The binder covers a largely hydrophobic patch on a DUF3828 domain-containing protein from Acinetobacter, where one face of a helix lies beside a loop rich in nonpolar side chains.

Target sequence: MKLIIFICALFAVSNSFAESNPSFEDQYYRLLTKYIEAQTQGSDVYRYSDGSEVTNPADKIKIQAERDCKTWRANKAFTAHIVDNFKAYEASKDKPFFIKASKAEWTKDLKDLDDKLNNSENSCQ

Starting minibinder, 89 residues: SEEMIEEIVDEIIEEVKEELGVEEELPEEMREDMLEMLKFFQSKLEDPDDPAKIEEIRKRLTGFTKYVVQEDIAAKAEGRPSRFRRGSQ

Co-folded model of the target and the binder:
Amino acid sequence: MKLIIFICALFAVSNSFAESNPSFEDQYYRLLTKYIEAQTQGSDVYRYSDGSEVTNPADKIKIQAERDCKTWRANKAFTAHIVDNFKAYEASKDKPFFIKASKAEWTKDLKDLDDKLNNSENSCQ
Amino acid sequence: SEEMIEEIVDEIIEEVKEELGVEEELPEEMREDMLEMLKFFQSKLEDPDDPAKIEEIRKRLTGFTKYVVQEDIAAKAEGRPSRFRRGSQ
């Protein structure tokens, strides 16, 4: 009995090797939450950091561009987690709010996000 | 309590339907997912009865639900399966 538990612990260490990291599912939901939060920052009302309303059209454009970059970075972190851990994703994809896609589809989404972030016209440095 | 969890989920569903202009009922699978996720988020709290933390969870679950409903609408318009339902055979 105790030998079996010891062997399972050794295999778990070998397979995960990063035991201090969150489980794949916990990290999936954390990254998905951050992506959705970034995406919903696009309310009709723009505010400066002090909470005052933005009325200057040029400042609205700049703030929206910054929101787009934040959304793309959050989506990239989320998408990369899936691509980098695809076996764990496949084992978990029936969990609530799991987006269903092939590795090829996720990899394409990741490339599209990299293209947006690297495009000098978007200023996402 | 299970009654409180079901009430919160039902309130979120009505809020999302009103905000997105959806008149049809949401899929039962989505309601089941919402119940499971609410329980999951609550289980991570040090104090599961903290009203401020429960309100924070409610806002997060509302965001998840809107995101899923928007994808379901887009998938229907494009004649494809929703990205959240392709593996539910």
């Amino acid at each position: 009995m105790k030998l079996i538990i010891f062997i399972c612990a050794l295999f778990a260490v070998s397979n995960s090797f990063a035991e201090s990291n969150p489980s794949f599912e916990d990290q999936y939901y954390r990254l998905l939450t951050k992506y959705i939060e970034a995406q919903t920052q696009g309310s009709d009302v723009y505010r400066y950091s002090d909470g005052s309303e933005v009325t200057n059209p040029a400042d609205k454009i700049k703030i929206q561009a910054e929101r787009d970059c934040k959304t793309w970075r959050a989506n990239k972190a989320f998408t990369a987690h899936i691509v980098d851990n695809f076996k764990a994703y496949e084992a978990s994809k029936d969990k609530p709010f799991f987006i269903k896609a092939s590795k090829a589809e996720w990899t394409k989404d990741l490339k599209d996000l990299d293209d947006k972030l690297n495009n000098s016209e978007n200023s996402c440095q | 309590s299970e009654e409180m969890i079901e009430e919160i989920v039902d309130e979120i569903i009505e809020e999302v339907k009103e905000e997105l202009g959806v008149e049809e009922e949401l899929p039962e699978e989505m309601r089941e997912d919402m119940l499971e996720m609410l329980k999951f988020f609550q289980s991570k709290l040090e104090d599961p009865d903290d009203p401020a933390k429960i309100e924070e969870i409610r806002k997060r679950l509302t965001g998840f639900t809107k995101y899923v409903v928007q994808e379901d609408i887009a998938a229907k318009a494009e004649g494809r399966p929703s990205r959240f339902r392709r593996g539910s055979q």

The target helix presents Tyr29, Leu32, Thr33, Tyr35 and Ile36, and the loop presents Pro96 through Ala101. The binder meets them with its second and third helices and a loop near its C-terminus. Every verdict on binding comes from a computed assessment of a modelled structure, with nothing measured. Each round makes substitutions in the current lead, the best binder so far.

## Round 1

What does Arg83Lys do in the binder's loop?

Prediction: The rank is about the same, and the starting design remains the lead. Arginine touches target Ile99, pairs backbones with Lys100 and forms a salt bridge with Asp109. Lysine only grazes Ile99, the pose shifts, and binder Met37 leaves target Phe97. The contacts do not explain why these losses are tolerated.

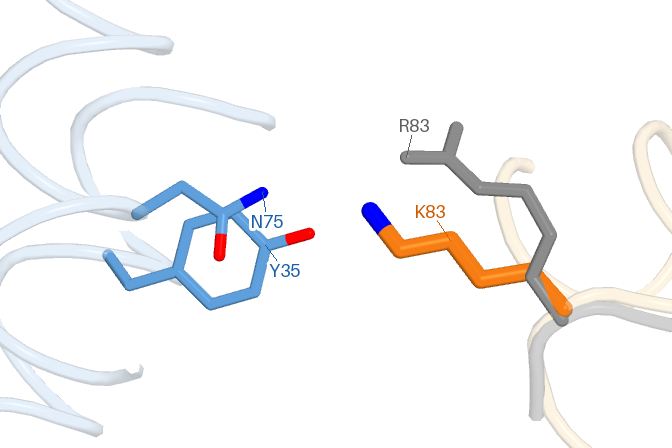
Arg83Lys with the old binder overlaid on the new pose, showing the old side chain in gray, the new in orange, and target Tyr35 and Asn75 in blue. Only one of the repeated predictions is pictured each time, with dashes for its possible hydrogen bonds; some don't hold up in repeat predictions, and the text doesn't count them.

## Round 2

How does Tyr67Phe, in the third helix, fare?

Prediction: It ranks better and becomes the current lead. The ring keeps target Tyr35 and Ile36 and trades polar Gln39 for Leu32. Shedding the hydroxyl probably suits this nonpolar stretch.

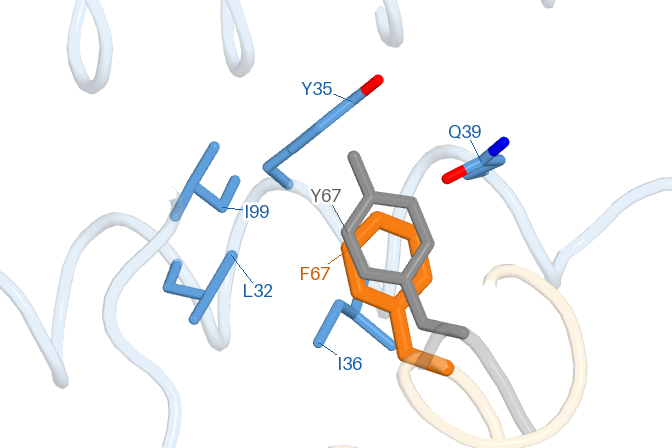
Tyr67Phe among target Leu32, Tyr35, Ile36, Gln39 and Ile99.

## Round 3

What follows from Phe67Val together with Ser88Gln in the binder's tail?

Prediction: Predicted binding is weaker, so neither is kept. Valine reaches target Ile36 but misses Leu32 and Tyr35, and binder Leu61 loses target Phe97. Position 88 brushes target Lys100 either way, making the missing ring the likelier cause, though it is not isolated here.

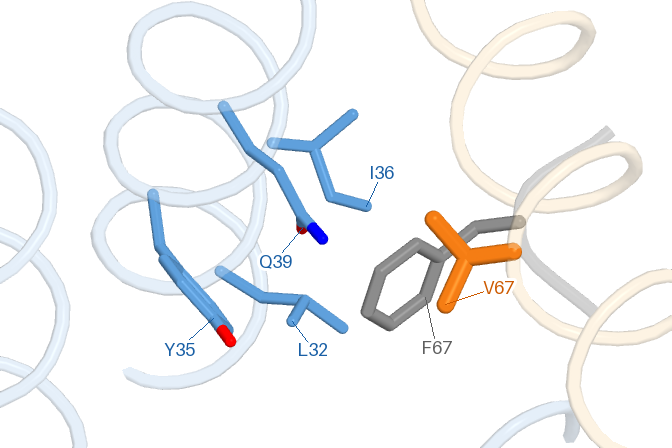
Phe67Val beside target Leu32, Tyr35, Ile36 and Gln39.

## Round 4

How do Phe40Asp in the second helix and Val68Ala in the third act together?

Prediction: The predicted effect is positive, and both carry forward. Aspartate gives up the ring's contact with target Tyr29. Alanine still meets target Phe97, which binder Met34 now reaches too. A smaller residue at 68 may let Phe97 settle in, but neither substitution can be credited alone.

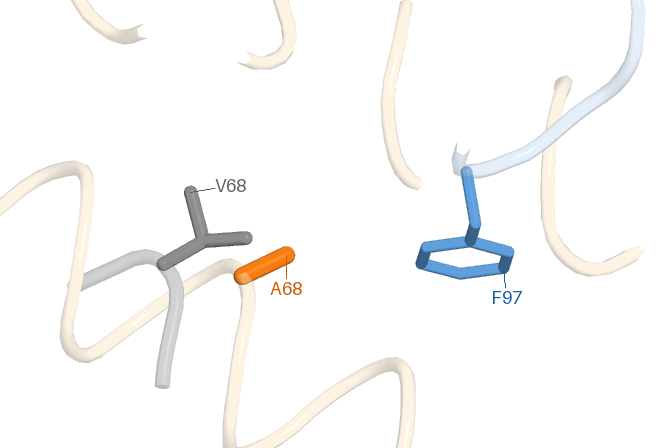
Val68Ala next to target Phe97.

## Round 5

Where does Phe64Leu, in the third helix, rank?

Prediction: It ranks far lower and is dropped. Phenylalanine spans target Tyr29, Leu32, Thr33, Ile36 and Phe97, whereas leucine loses Tyr29 and Thr33. A broad ring seems necessary to fill the space between the target's helix and loop.

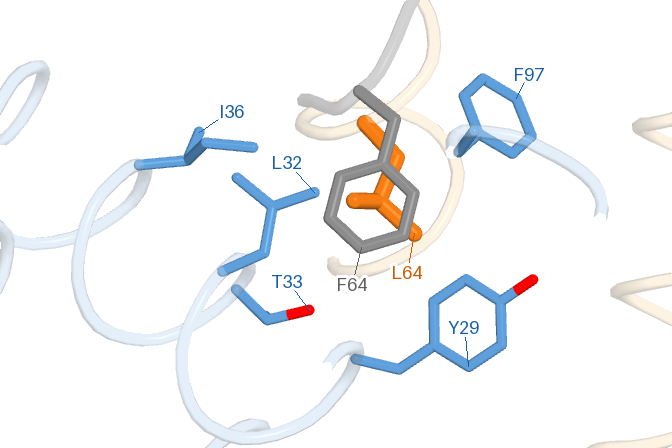
Phe64Leu with target Tyr29, Leu32, Thr33, Ile36 and Phe97.

## Round 6

What is the effect of Ala68Leu?

Prediction: Predicted binding is much weaker, and alanine stays. Alanine rests against target Phe97, but with leucine the binder cannot be placed reliably. Crowding is a plausible reason.

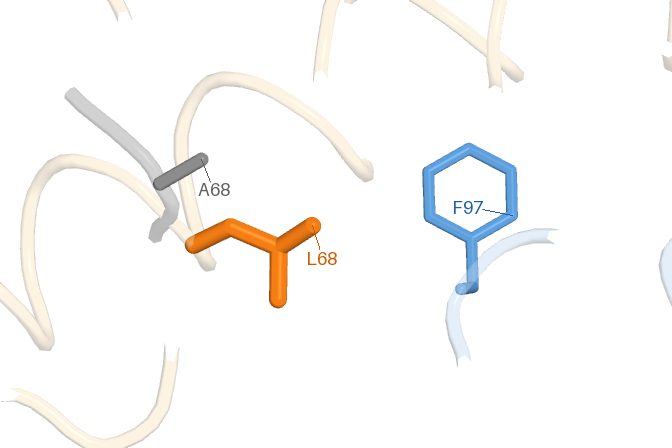
Ala68Leu near target Phe97.

## Round 7

Does Arg60Lys, in the third helix, change the ranking?

Prediction: It ranks about level, leaving the current lead in place. Arginine's hydrogen bond to target Thr33 disappears and lysine finds no lasting partner, suggesting that this bond contributes little.

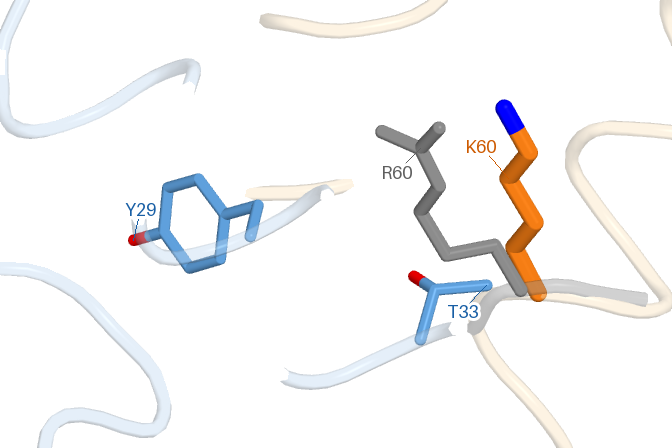
Arg60Lys with target Tyr29 and Thr33.

## Round 8

What happens when Glu46Pro, in a binder loop, accompanies Phe64Leu?

Prediction: The pair ranks far worse and is discarded. Glu46 has no stable target contact to lose, while Phe64 is central to the interface. The new pose is too uncertain to interpret, but Round 5 suggests that the leucine could account for the drop.

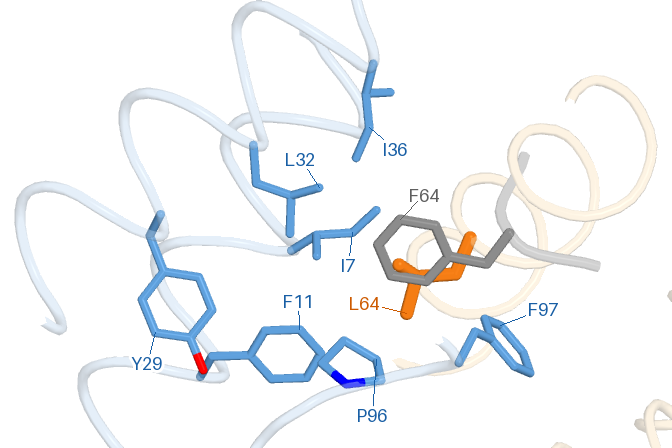
Phe64Leu with target residues including Tyr29, Leu32, Ile36 and Phe97.

## Round 9

How does Asp40Tyr compare with the current lead?

Prediction: Predicted binding is stronger, and this variant takes over. Where aspartate has no steady partner, tyrosine lies against target Tyr29 and hydrogen bonds to Asp26. The gain may reflect both these contacts and the removal of a negative charge near an acidic residue.

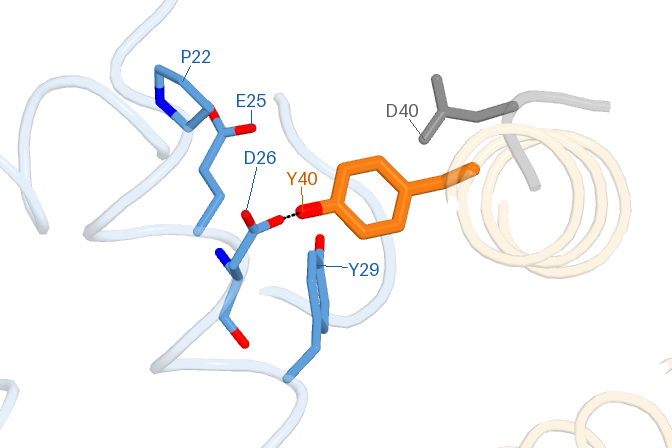
Asp40Tyr beside target Pro22, Glu25, Asp26 and Tyr29.

## Round 10

What does Met37Leu do in the second helix?

Prediction: The predicted effect is strongly negative, so methionine stays. Leucine keeps target Phe97 but exchanges Tyr29 and Pro96 for Ile36. The binder shifts, gaining contacts through its Phe41 and Arg60, while its Tyr40 and Lys44 lose their bonds to target Asp26. Branched leucine may fit poorly where flexible methionine can adapt.

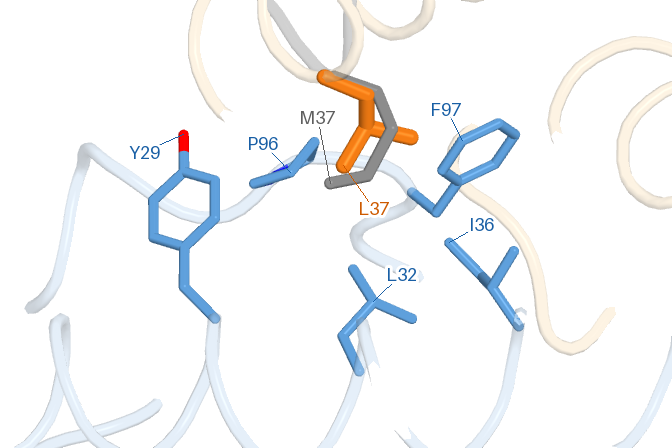
Met37Leu, with the old binder overlaid on the new pose, near target Tyr29, Leu32, Ile36, Pro96 and Phe97.

## Round 11

How does the design respond to Glu78Asn in the third helix?

Prediction: Predicted binding is essentially unchanged, and the substitution is not adopted. Neither residue steadily engages the target. Elsewhere, binder Phe41 gains target Tyr29 while binder Asp33 loses target Phe97.

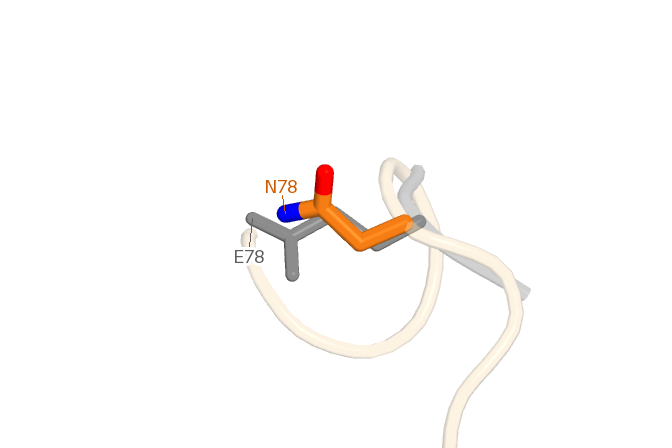
Glu78Asn, with no target residue close enough to draw.

## Round 12

Where does Phe67Thr place the design?

Prediction: It ranks far lower, and phenylalanine is retained. Threonine keeps target Gln39 but loses Leu32, Tyr35 and Ile36. The pose moves, and the binder's second helix sheds contacts too. A small polar side chain apparently cannot cover this hydrophobic face.

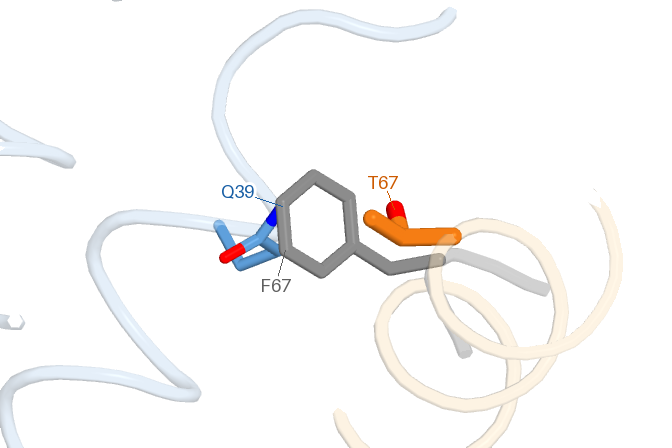
Phe67Thr near target Gln39, with the old binder overlaid on the new pose.

## Round 13

What does Ala68Leu do now that the binder carries Tyr40?

Prediction: It ranks worse and is set aside. Leucine touches target Phe97 as alanine does, but the binder moves, separating its Met34 from Phe97 and breaking its bonds to target Asp26. Extra bulk here probably displaces the neighbouring helix.

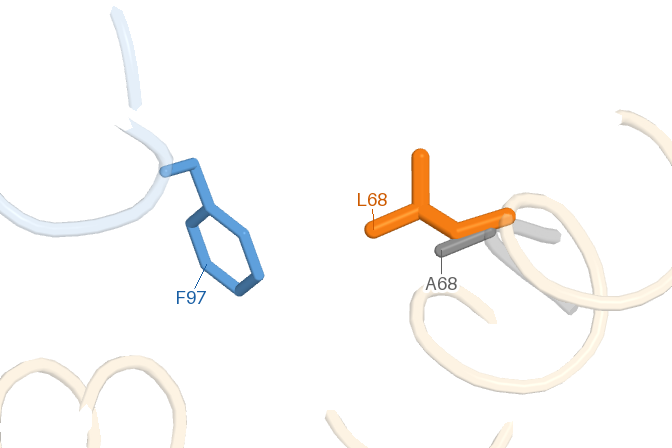
Ala68Leu by target Phe97, with the old binder overlaid on the new pose.

## Round 14

What comes of combining Glu36Arg, in the second helix, with Arg83Val?

Prediction: Predicted binding is far weaker, and both are rejected. Position 36 still touches target Pro96. Valine loses arginine's links to target Ile99, Lys100, Trp106 and Asp109, and binder Phe84 leaves target Phe97 and Ile99. Release of the binder's loop could explain the fall, although the charge reversal at 36 may contribute.

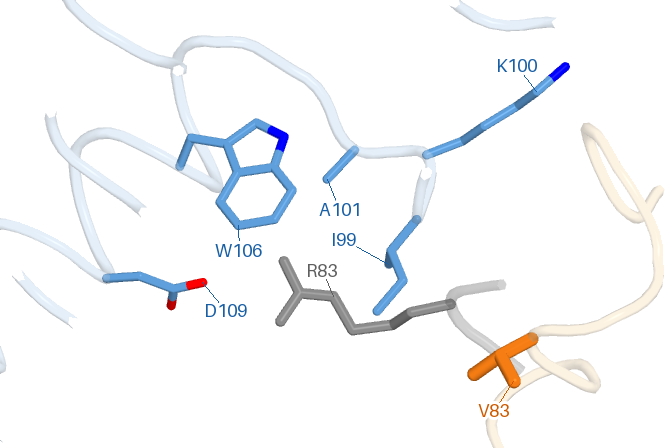
Arg83Val with target Ile99, Lys100, Ala101, Trp106 and Asp109.

## Round 15

How do Met34Leu and Met37Ala fare together in the second helix?

Prediction: The predicted effect is roughly neutral, so the current lead stands. Leu34 keeps target Phe97, and Ala37 keeps target Pro96 and Phe97 but loses Tyr29. Binder Phe41 now reaches Tyr29 and binder Met30 reaches Phe97, perhaps offsetting this and other losses.

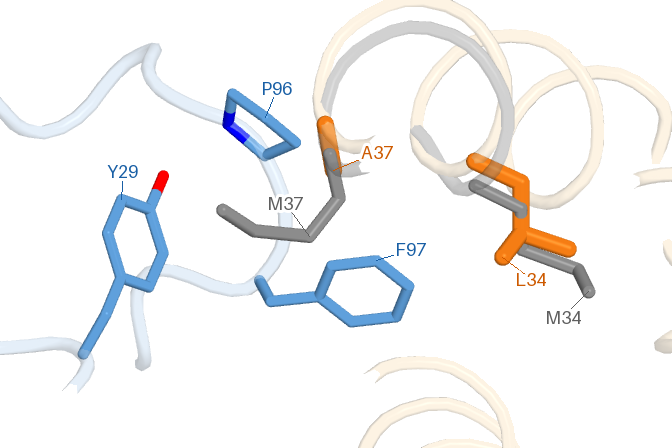
Met37Ala and Met34Leu beside target Tyr29, Pro96 and Phe97.

## Round 16

What is the outcome of Lys44Asn in the second helix?

Prediction: The rank hardly moves, and lysine stays. Its salt bridge with target Asp26 gives way to a glancing contact. Charge pairs at an interface's edge often add little because water competes for them, which may apply here.

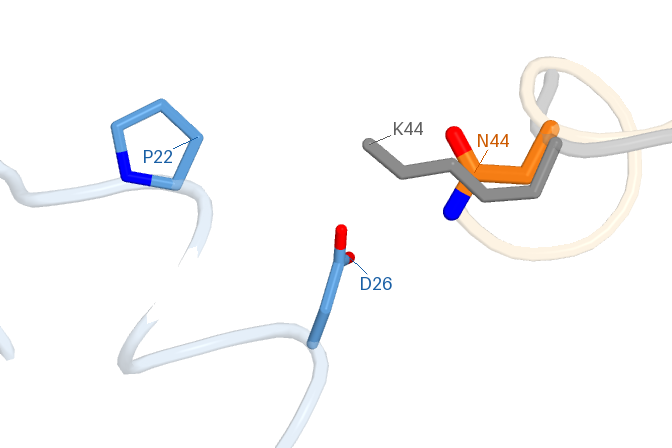
Lys44Asn near target Pro22 and Asp26.

## Round 17

How does Arg60Tyr rank?

Prediction: It ranks lower and is not kept. Tyrosine still lies against target Thr33 but lacks arginine's hydrogen bond. Since lysine loses that bond without penalty, the rigid ring or the missing positive charge is a likelier cause. The contacts do not settle which.

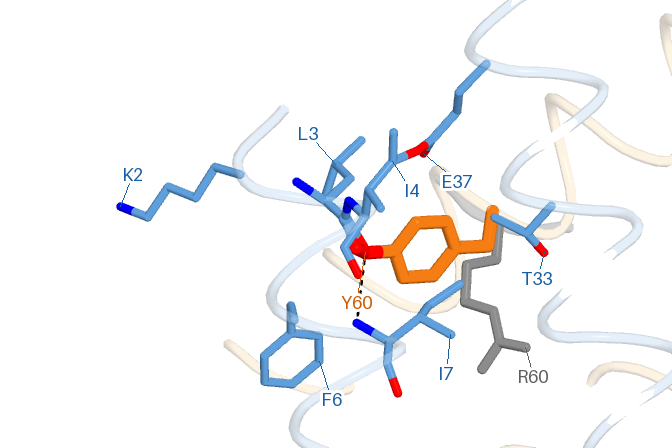
Arg60Tyr, with the old binder overlaid on the new pose, among target residues including Thr33 and Glu37.

## What the predictions favor

The best design is the lead from Round 9. It carries Phe40Tyr, Tyr67Phe and Val68Ala relative to the start, ranks far higher, and has a confidently predicted interface.

Final sequence: SEEMIEEIVDEIIEEVKEELGVEEELPEEMREDMLEMLKYFQSKLEDPDDPAKIEEIRKRLTGFTKFAVQEDIAAKAEGRPSRFRRGSQ

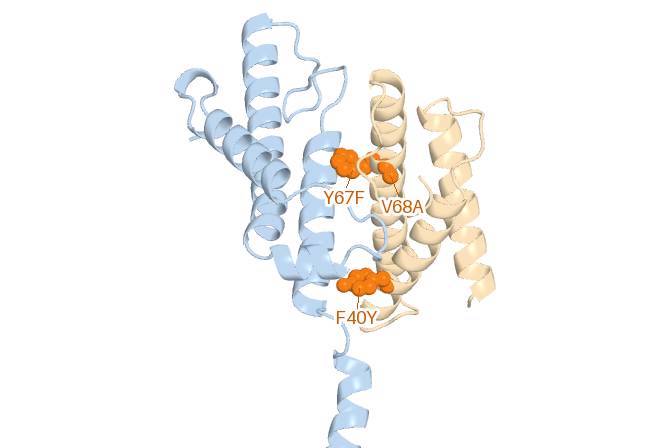
The final complex, with the target pale blue, the binder pale orange, and side chains that differ from the start as orange spheres.

The predictions favor a hydrophobic core built around target Phe97 and the adjacent helix face. Binder positions 64 and 67 carry this core, and phenylalanine ranks best among the residues tried at each. Position 68 suits a small side chain such as alanine. Position 37 suits methionine, with alanine tolerated alongside Met34Leu.

Toward the edge, tyrosine at binder position 40 offers a ring to target Tyr29 and a hydrogen bond to Asp26. Binder Arg83 and Phe84 hold the target loop, and a long, positively charged residue at 83 appears the safer choice. The polar bonds made by binder Lys44 and Arg60 each seem dispensable.

In the binder, the predictions argue against leucine at 37, 64 or 68, small side chains at 67, tyrosine at 60, and Glu36Arg combined with Arg83Val. On this surface, a hydrophobic side chain appears to help only when its size and shape also fit.